The binder covered a surface of Paenibacillus dihydrofolate reductase where an acidic helical stretch lay across a largely hydrophobic cleft from a nonpolar helix and loop. The 65-residue minibinder set its second helix and the preceding loop into this site, with its first and third helices on either flank. All structures and effects on binding were computed, and none has been tested experimentally.

Target sequence: MKFKDPSKRRVILFIAMSLDGYIADEQGSVEWLEQIEGEGDNGYNDFIEQVDTIFMGRHTYEVIQGFDMPFPYQDKQCYVFSRSSQQADEHVTPIQEELTSWVPQQLEQSGKHIWLMGGGQLVHEFLQHHWIDEMIITIAPVMLGSGIPLFREGFPTSSWIAQETRSYGQLVTLHYVKPDLLQSPAPDQQ

Starting binder: MSRRARRYRRIIRKIREGRLNAFLPRLYVSLYYARKEAEEEGESEEEKRLKAEVLEAFREYIESQ

The two are predicted to dock like this:
Amino acid sequence: MKFKDPSKRRVILFIAMSLDGYIADEQGSVEWLEQIEGEGDNGYNDFIEQVDTIFMGRHTYEVIQGFDMPFPYQDKQCYVFSRSSQQADEHVTPIQEELTSWVPQQLEQSGKHIWLMGGGQLVHEFLQHHWIDEMIITIAPVMLGSGIPLFREGFPTSSWIAQETRSYGQLVTLHYVKPDLLQSPAPDQQ
Amino acid sequence: MSRRARRYRRIIRKIREGRLNAFLPRLYVSLYYARKEAEEEGESEEEKRLKAEVLEAFREYIESQ
């Protein structure tokens, strides 16, 4: 059995969703999530210290740019995936290349890990190609009934190993890893 | 106080208490859509002042990191 080189970066999906699997309501709003009581930073600082690179879709970047405020990830290498021509700015590098040629090159490099920030279309593309190594998914106690899903249909079936489940107030965080990462104990715990 | 004004006050409190959402991009999404709603519905003077305070609190937070 061949194991992934531990010096290589991992792609980590770090994201929140409603109990029924949505990342936003039909209007794209997350007001439902802001109202949920968490605890401290809900695990953010431990996560972000492991990351030096962020992959985001164009819509996510446009939302961040929509404010006259400092870019929040200035200490990270940020890539924005877009089909249209786009000028680089001081904070992000646009990627218009075929993902199947560009992404593997990034994964062969040494460094800290990569935050797959989203949105749902980018997550779907990464699932299609088995490019996600870890999932850290926080579930809010809200049934939205409709909205923008985290997971869309049409990607290959894959199996995952549970590493940890933790509560942050009303939020529950699930940590899953791919089997080929020499994982922590099996989910035979109750 | 309007729904948007209450929303802004809640956001300001969370920022100033250092209670970061684990999902900082979600805060940006929340602010983005609150602004779009205000553009469509109009804003009171209280909402304008609170919005400015949100932006200032967030700027201070980012600069302190």

Each step edited the template, meaning the best design so far, initially the starting binder.

## Step 1: Position 23

Changing Phe23 to Gly in the binder's loop left predicted binding about the same. The ring had rested against target Phe14, Ile15, Ala16 and Thr138, whereas glycine only grazed target Tyr44. Elsewhere, binder Tyr33 gained a hydrogen bond to target His59, which may have offset some lost packing.

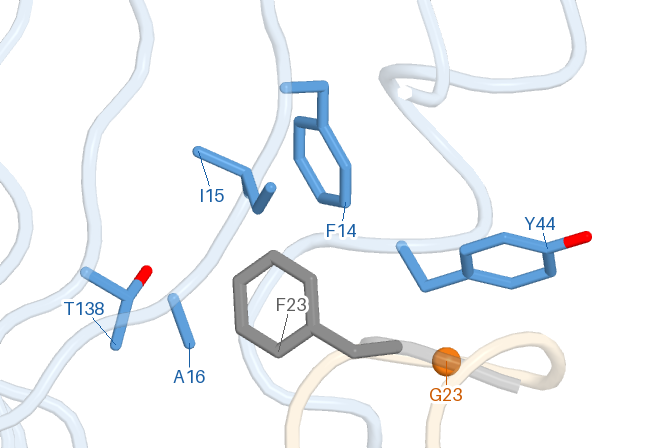
Phe23 to Gly, with the old side chain gray, the new residue orange, and target Phe14, Ile15, Ala16, Tyr44 and Thr138 blue. Each close-up shows one of several predicted models, with close polar atoms joined by dashes; some don't hold up in repeat predictions, and the text doesn't count them.

## Step 2: Position 20

Leu20 to Ile, in the same loop, made no appreciable difference to predicted binding. Leucine had only brushed target Tyr44, so there was probably little to lose. Isoleucine could not be placed reliably.

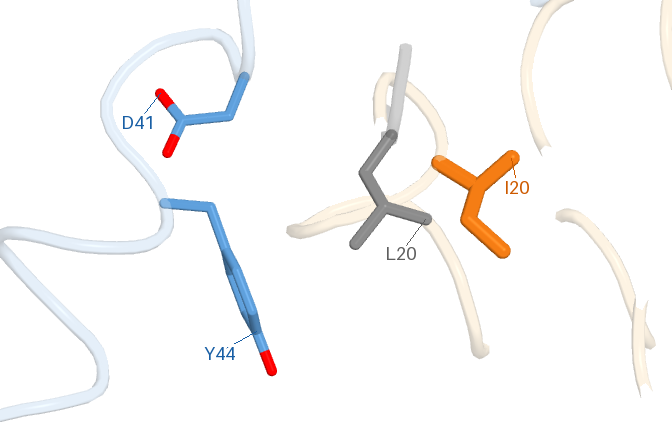
Leu20 to Ile, near target Asp41 and Tyr44.

## Step 3: Position 33

With Tyr33 to Asn in helix 2, the design was predicted to bind about as well as the template. Tyrosine had lain along target Gln27, Gly28 and Ser29. Asparagine's position was uncertain, but the ring appeared dispensable here.

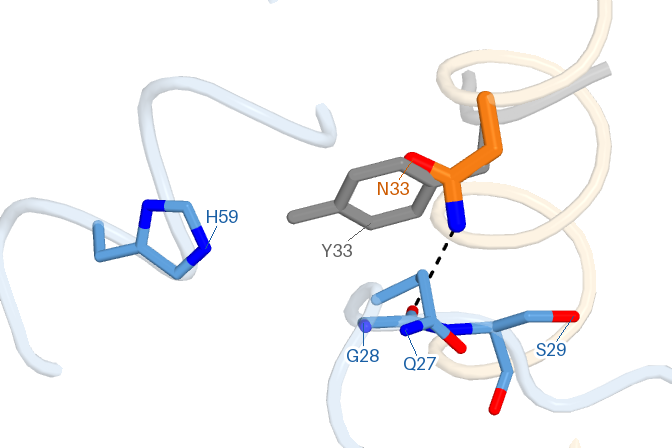
Tyr33 to Asn, with target Gln27, Gly28, Ser29 and His59.

## Step 4: Positions 11, 26 and 31

Ile11 to Lys in helix 1, together with Arg26 to Phe and Leu31 to Phe in helix 2, was predicted to weaken binding. Ile11 had skimmed target Glu34, Arg26 had packed against target Ile23, Val30 and Leu33, and Leu31 had met target Phe67. No replacement was placed with confidence, and the loss could not be assigned to any one edit.

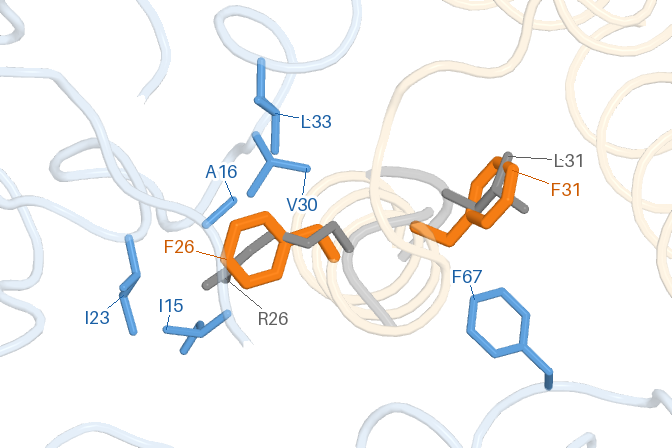
Arg26 to Phe and Leu31 to Phe, with target Ile23, Val30, Leu33 and Phe67.

## Step 5: Position 59

Predicted binding held steady after Arg59 to Glu in helix 3. Arginine had leaned on target Pro70 without forming a salt bridge to the target, perhaps explaining why charge reversal was tolerated. Glutamate's contacts were unresolved.

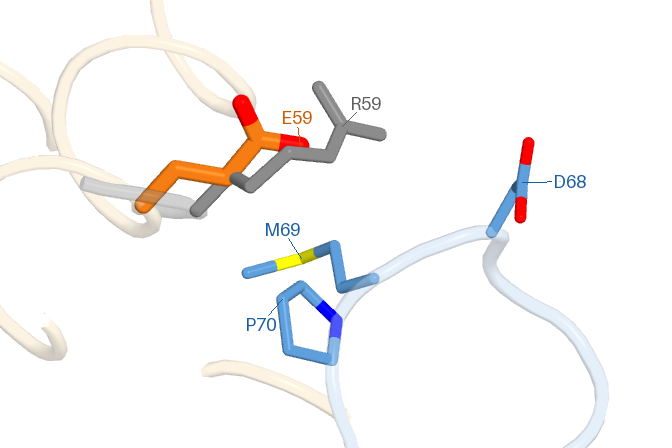
Arg59 to Glu, beside target Asp68, Met69 and Pro70.

## Step 6: Position 29

Val29 to Leu in helix 2 was predicted to neither strengthen nor weaken binding. Both side chains packed against target Val30 and Val63, so the extra carbon reached no new partner, while binder Tyr28 lost contact with target Met69.

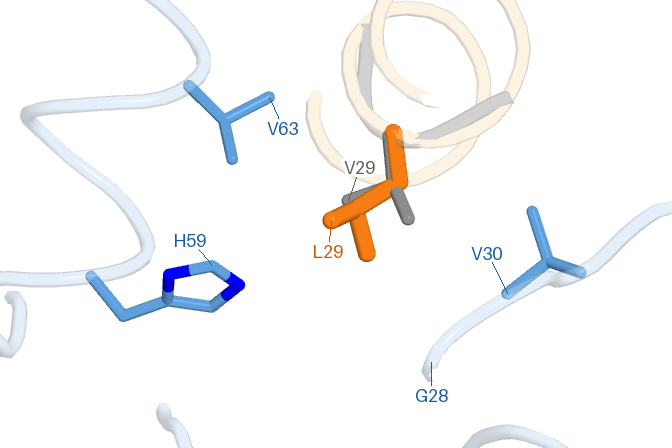
Val29 to Leu, with target Val30 and Val63.

## Step 7: Position 31

Leu31 to Met in helix 2 had little effect on predicted binding. Leucine had touched target Phe67. Another nonpolar chain could plausibly do likewise, though the model did not establish where methionine sat.

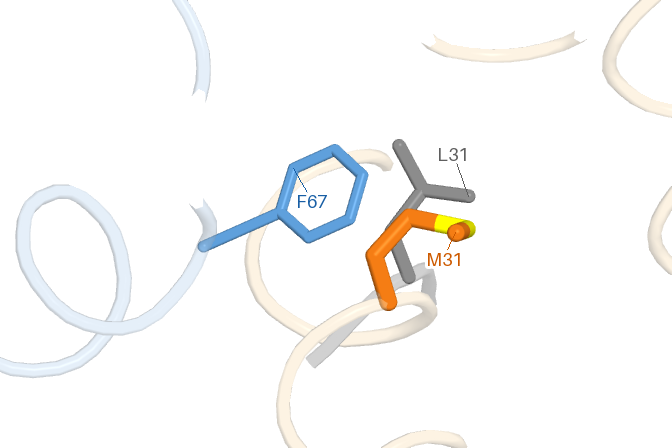
Leu31 to Met, beside target Phe67.

## Step 8: Position 58

The helix 3 edit Phe58 to Trp left predicted binding essentially unchanged. Phenylalanine had rested on target Met69, and the larger indole had no dependable modeled position from which to judge its fit.

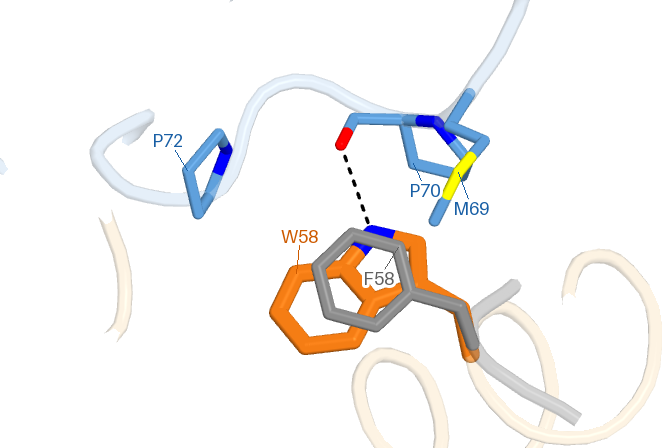
Phe58 to Trp, with target Met69, Pro70 and Pro72.

## Step 9: Position 10

After Arg10 to Asn in helix 1, predicted binding was similar to the template's. Arginine had formed a salt bridge with target Glu34, which the neutral, uncertainly placed asparagine could not reproduce. Binder Arg7 also paired with that glutamate in the template, possibly making this bridge redundant.

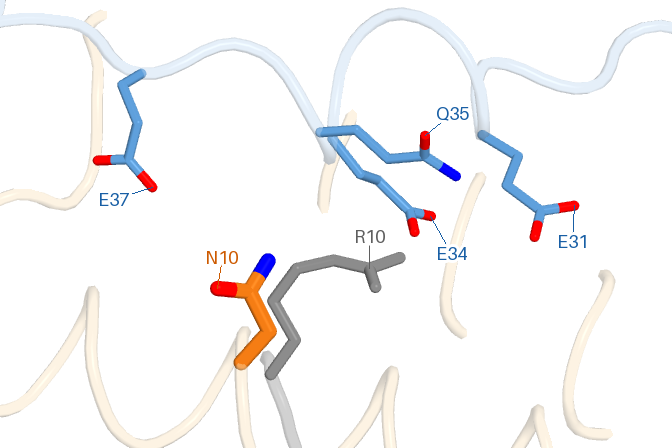
Arg10 to Asn, near target Glu31, Glu34, Gln35 and Glu37.

## Step 10: Position 20

Leu20 to Lys in the loop scarcely shifted predicted binding. Leucine's glancing contact with target Tyr44 gave way to no persistent contact, again suggesting a peripheral position. Contacts gained elsewhere, including binder Phe23 against target Leu171, brought no evident benefit.

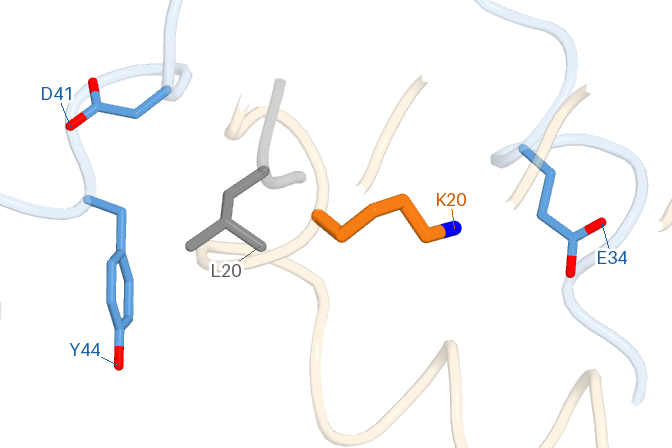
Leu20 to Lys, with target Glu34, Asp41 and Tyr44.

## Step 11: Position 31

Leu31 to Tyr in helix 2 was predicted to leave binding much as it was. An aromatic ring might have stacked on target Phe67, leucine's partner, but its placement remained unclear. Like methionine, it offered no advantage.

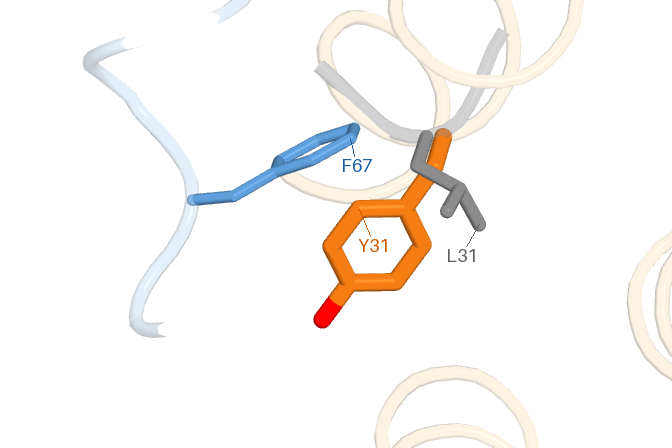
Leu31 to Tyr, beside target Phe67.

## Step 12: Position 30

Ser30 to Lys in helix 2 was predicted to diminish binding. Serine had both packed against and hydrogen-bonded to target Glu34. Lysine could not be located confidently; despite its complementary charge, it may have been too long for this close approach. The starting binder remained the template.

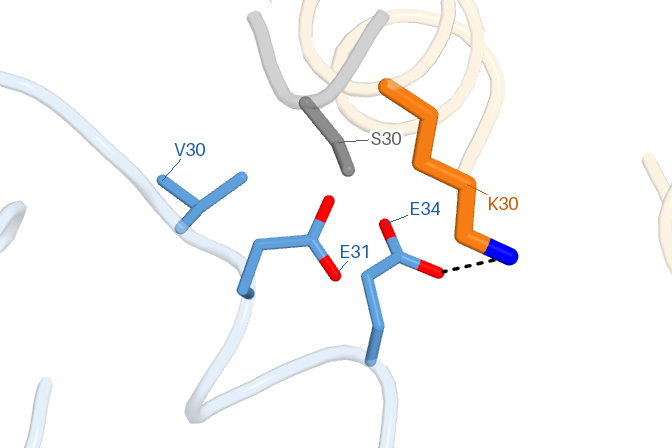
Ser30 to Lys, with target Val30, Glu31 and Glu34.

## Step 13: Position 32

With Tyr32 to His in helix 2, predicted binding was far stronger, and this variant became the template. Both rings packed against target Val63, so the local contacts did not explain the gain.

Elsewhere, binder Ile11 settled against target Glu34, binder Lys14 hydrogen-bonded to the backbone of target Ile36, and the backbone of binder Arg19 bonded to target Asn42. Losses included the salt bridge from binder Arg7 to target Glu31 and the hydrogen bond from binder Ser30 to target Glu34. The smaller ring may have let the binder seat differently.

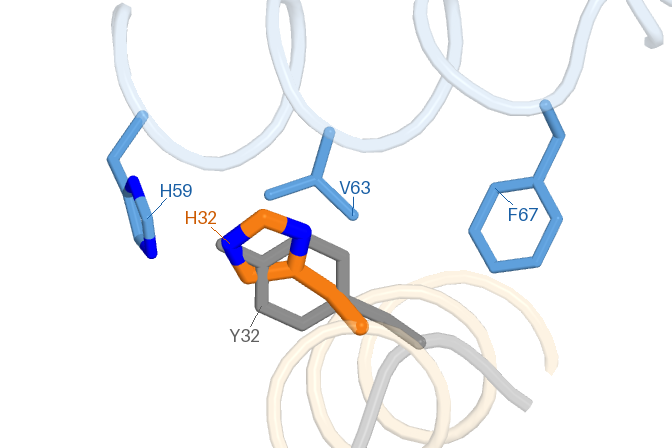
Tyr32 to His, with target His59, Val63 and Phe67.

## Step 14: Position 7

Arg7 to Tyr in helix 1 was predicted to weaken binding greatly, so the template stood. Arginine had packed against target Glu31 and formed a salt bridge with target Glu34. Tyrosine touched both and hydrogen-bonded to the latter. Losing a positive charge beside these carboxylates may have been costly, at least in this template.

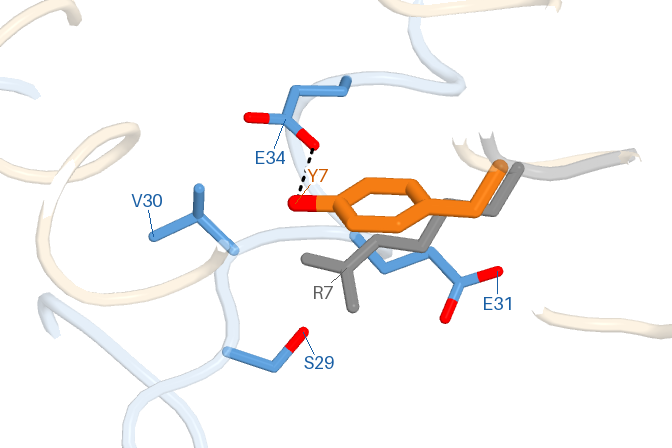
Arg7 to Tyr, near target Glu31 and Glu34.

## Step 15: Positions 7, 28 and 51

A variant combining Arg7 to Tyr, Tyr28 to Met and Lys51 to Trp, one edit per helix, was predicted to bind better, and all three were carried forward. Tyr7 kept the packing against target Glu31 but lacked the salt bridge. Met28 retained target Ile64 and Phe67 while giving up Met69 and Pro72. Trp51 reached target Phe67, whereas lysine had made no lasting contact.

Since Tyr7 alone had been strongly unfavorable, one or both of its companions presumably compensated, perhaps through hydrophobic packing around target Phe67. Their contributions were not separated.

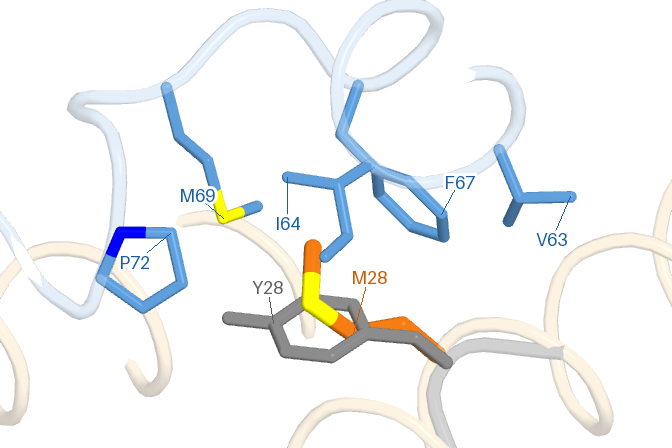
Tyr28 to Met, with target Ile64, Phe67, Met69 and Pro72.

## Step 16: Position 58

Phe58 to Leu in helix 3 was predicted to boost binding and entered the template. Leucine kept phenylalanine's partners, target Phe67 and Met69, and binder Arg59 now also reached that methionine. The smaller side chain may have fitted this template more snugly, although tryptophan's earlier neutrality argued against a simple size rule.

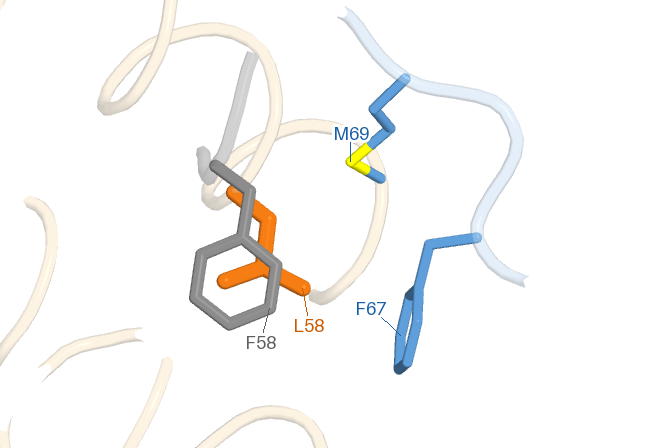
Phe58 to Leu, beside target Phe67 and Met69.

## Step 17: Position 21

After Asn21 to Met in the loop, predicted binding was far weaker, and the edit was not kept. Asparagine had hydrogen-bonded to target Asn42 and to the backbone of target Leu33 and Ile36. Methionine preserved the main-chain bond to target Glu34 and packed more widely, reaching target Glu37 and Gly38, but lost the side-chain hydrogen bonds. Extra packing apparently could not replace that polar anchoring.

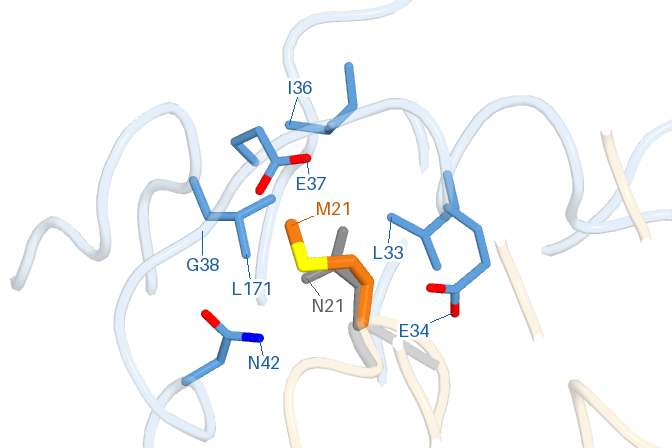
Asn21 to Met, with target Leu33, Glu34, Ile36, Asn42 and Leu171.

## The resulting design

The best design came from step 16 and was predicted to bind far better than the start. It carried Arg7 to Tyr, Tyr28 to Met, Tyr32 to His, Lys51 to Trp and Phe58 to Leu.

Final binder: MSRRARYYRRIIRKIREGRLNAFLPRLMVSLHYARKEAEEEGESEEEKRLWAEVLEALREYIESQ

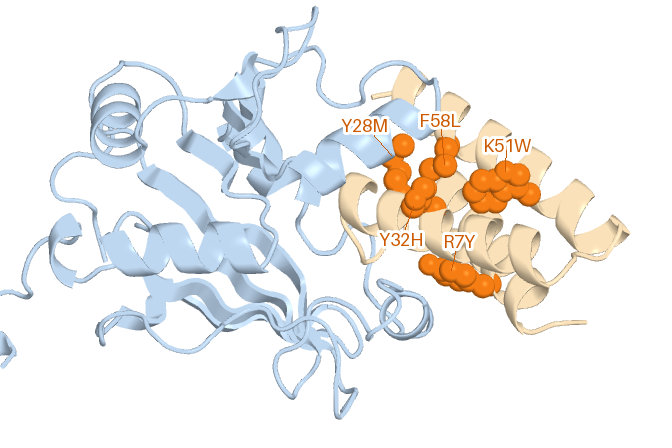
The final complex, with the target pale blue, the binder pale orange, and side chains differing from the start as orange spheres.

## What this target wants

The predictions favored nonpolar cover for target Phe67 and Met69, supplied collectively by binder Met28, Trp51, Leu55 and Leu58. The clearest single preferences were histidine over tyrosine at binder position 32, against target Val63, and leucine over phenylalanine at 58. Binder Phe23, Pro25, Arg26 and Val29 lined the cleft, although the Phe23 ring was dispensable in the starting design.

On the acidic side, they favored a hydrogen-bonding amide at binder position 21 and a small polar serine at 30, with binder Arg3 and Lys14 pairing with target Glu31 and Glu34, respectively. They argued against methionine at 21, lysine at 30, tyrosine at 7 without its accompanying edits, and the combination of Lys11, Phe26 and Phe31. The single edits tried at binder positions 10, 20, 29, 31, 33 and 59 made little predicted difference, though all were assessed only in the starting design.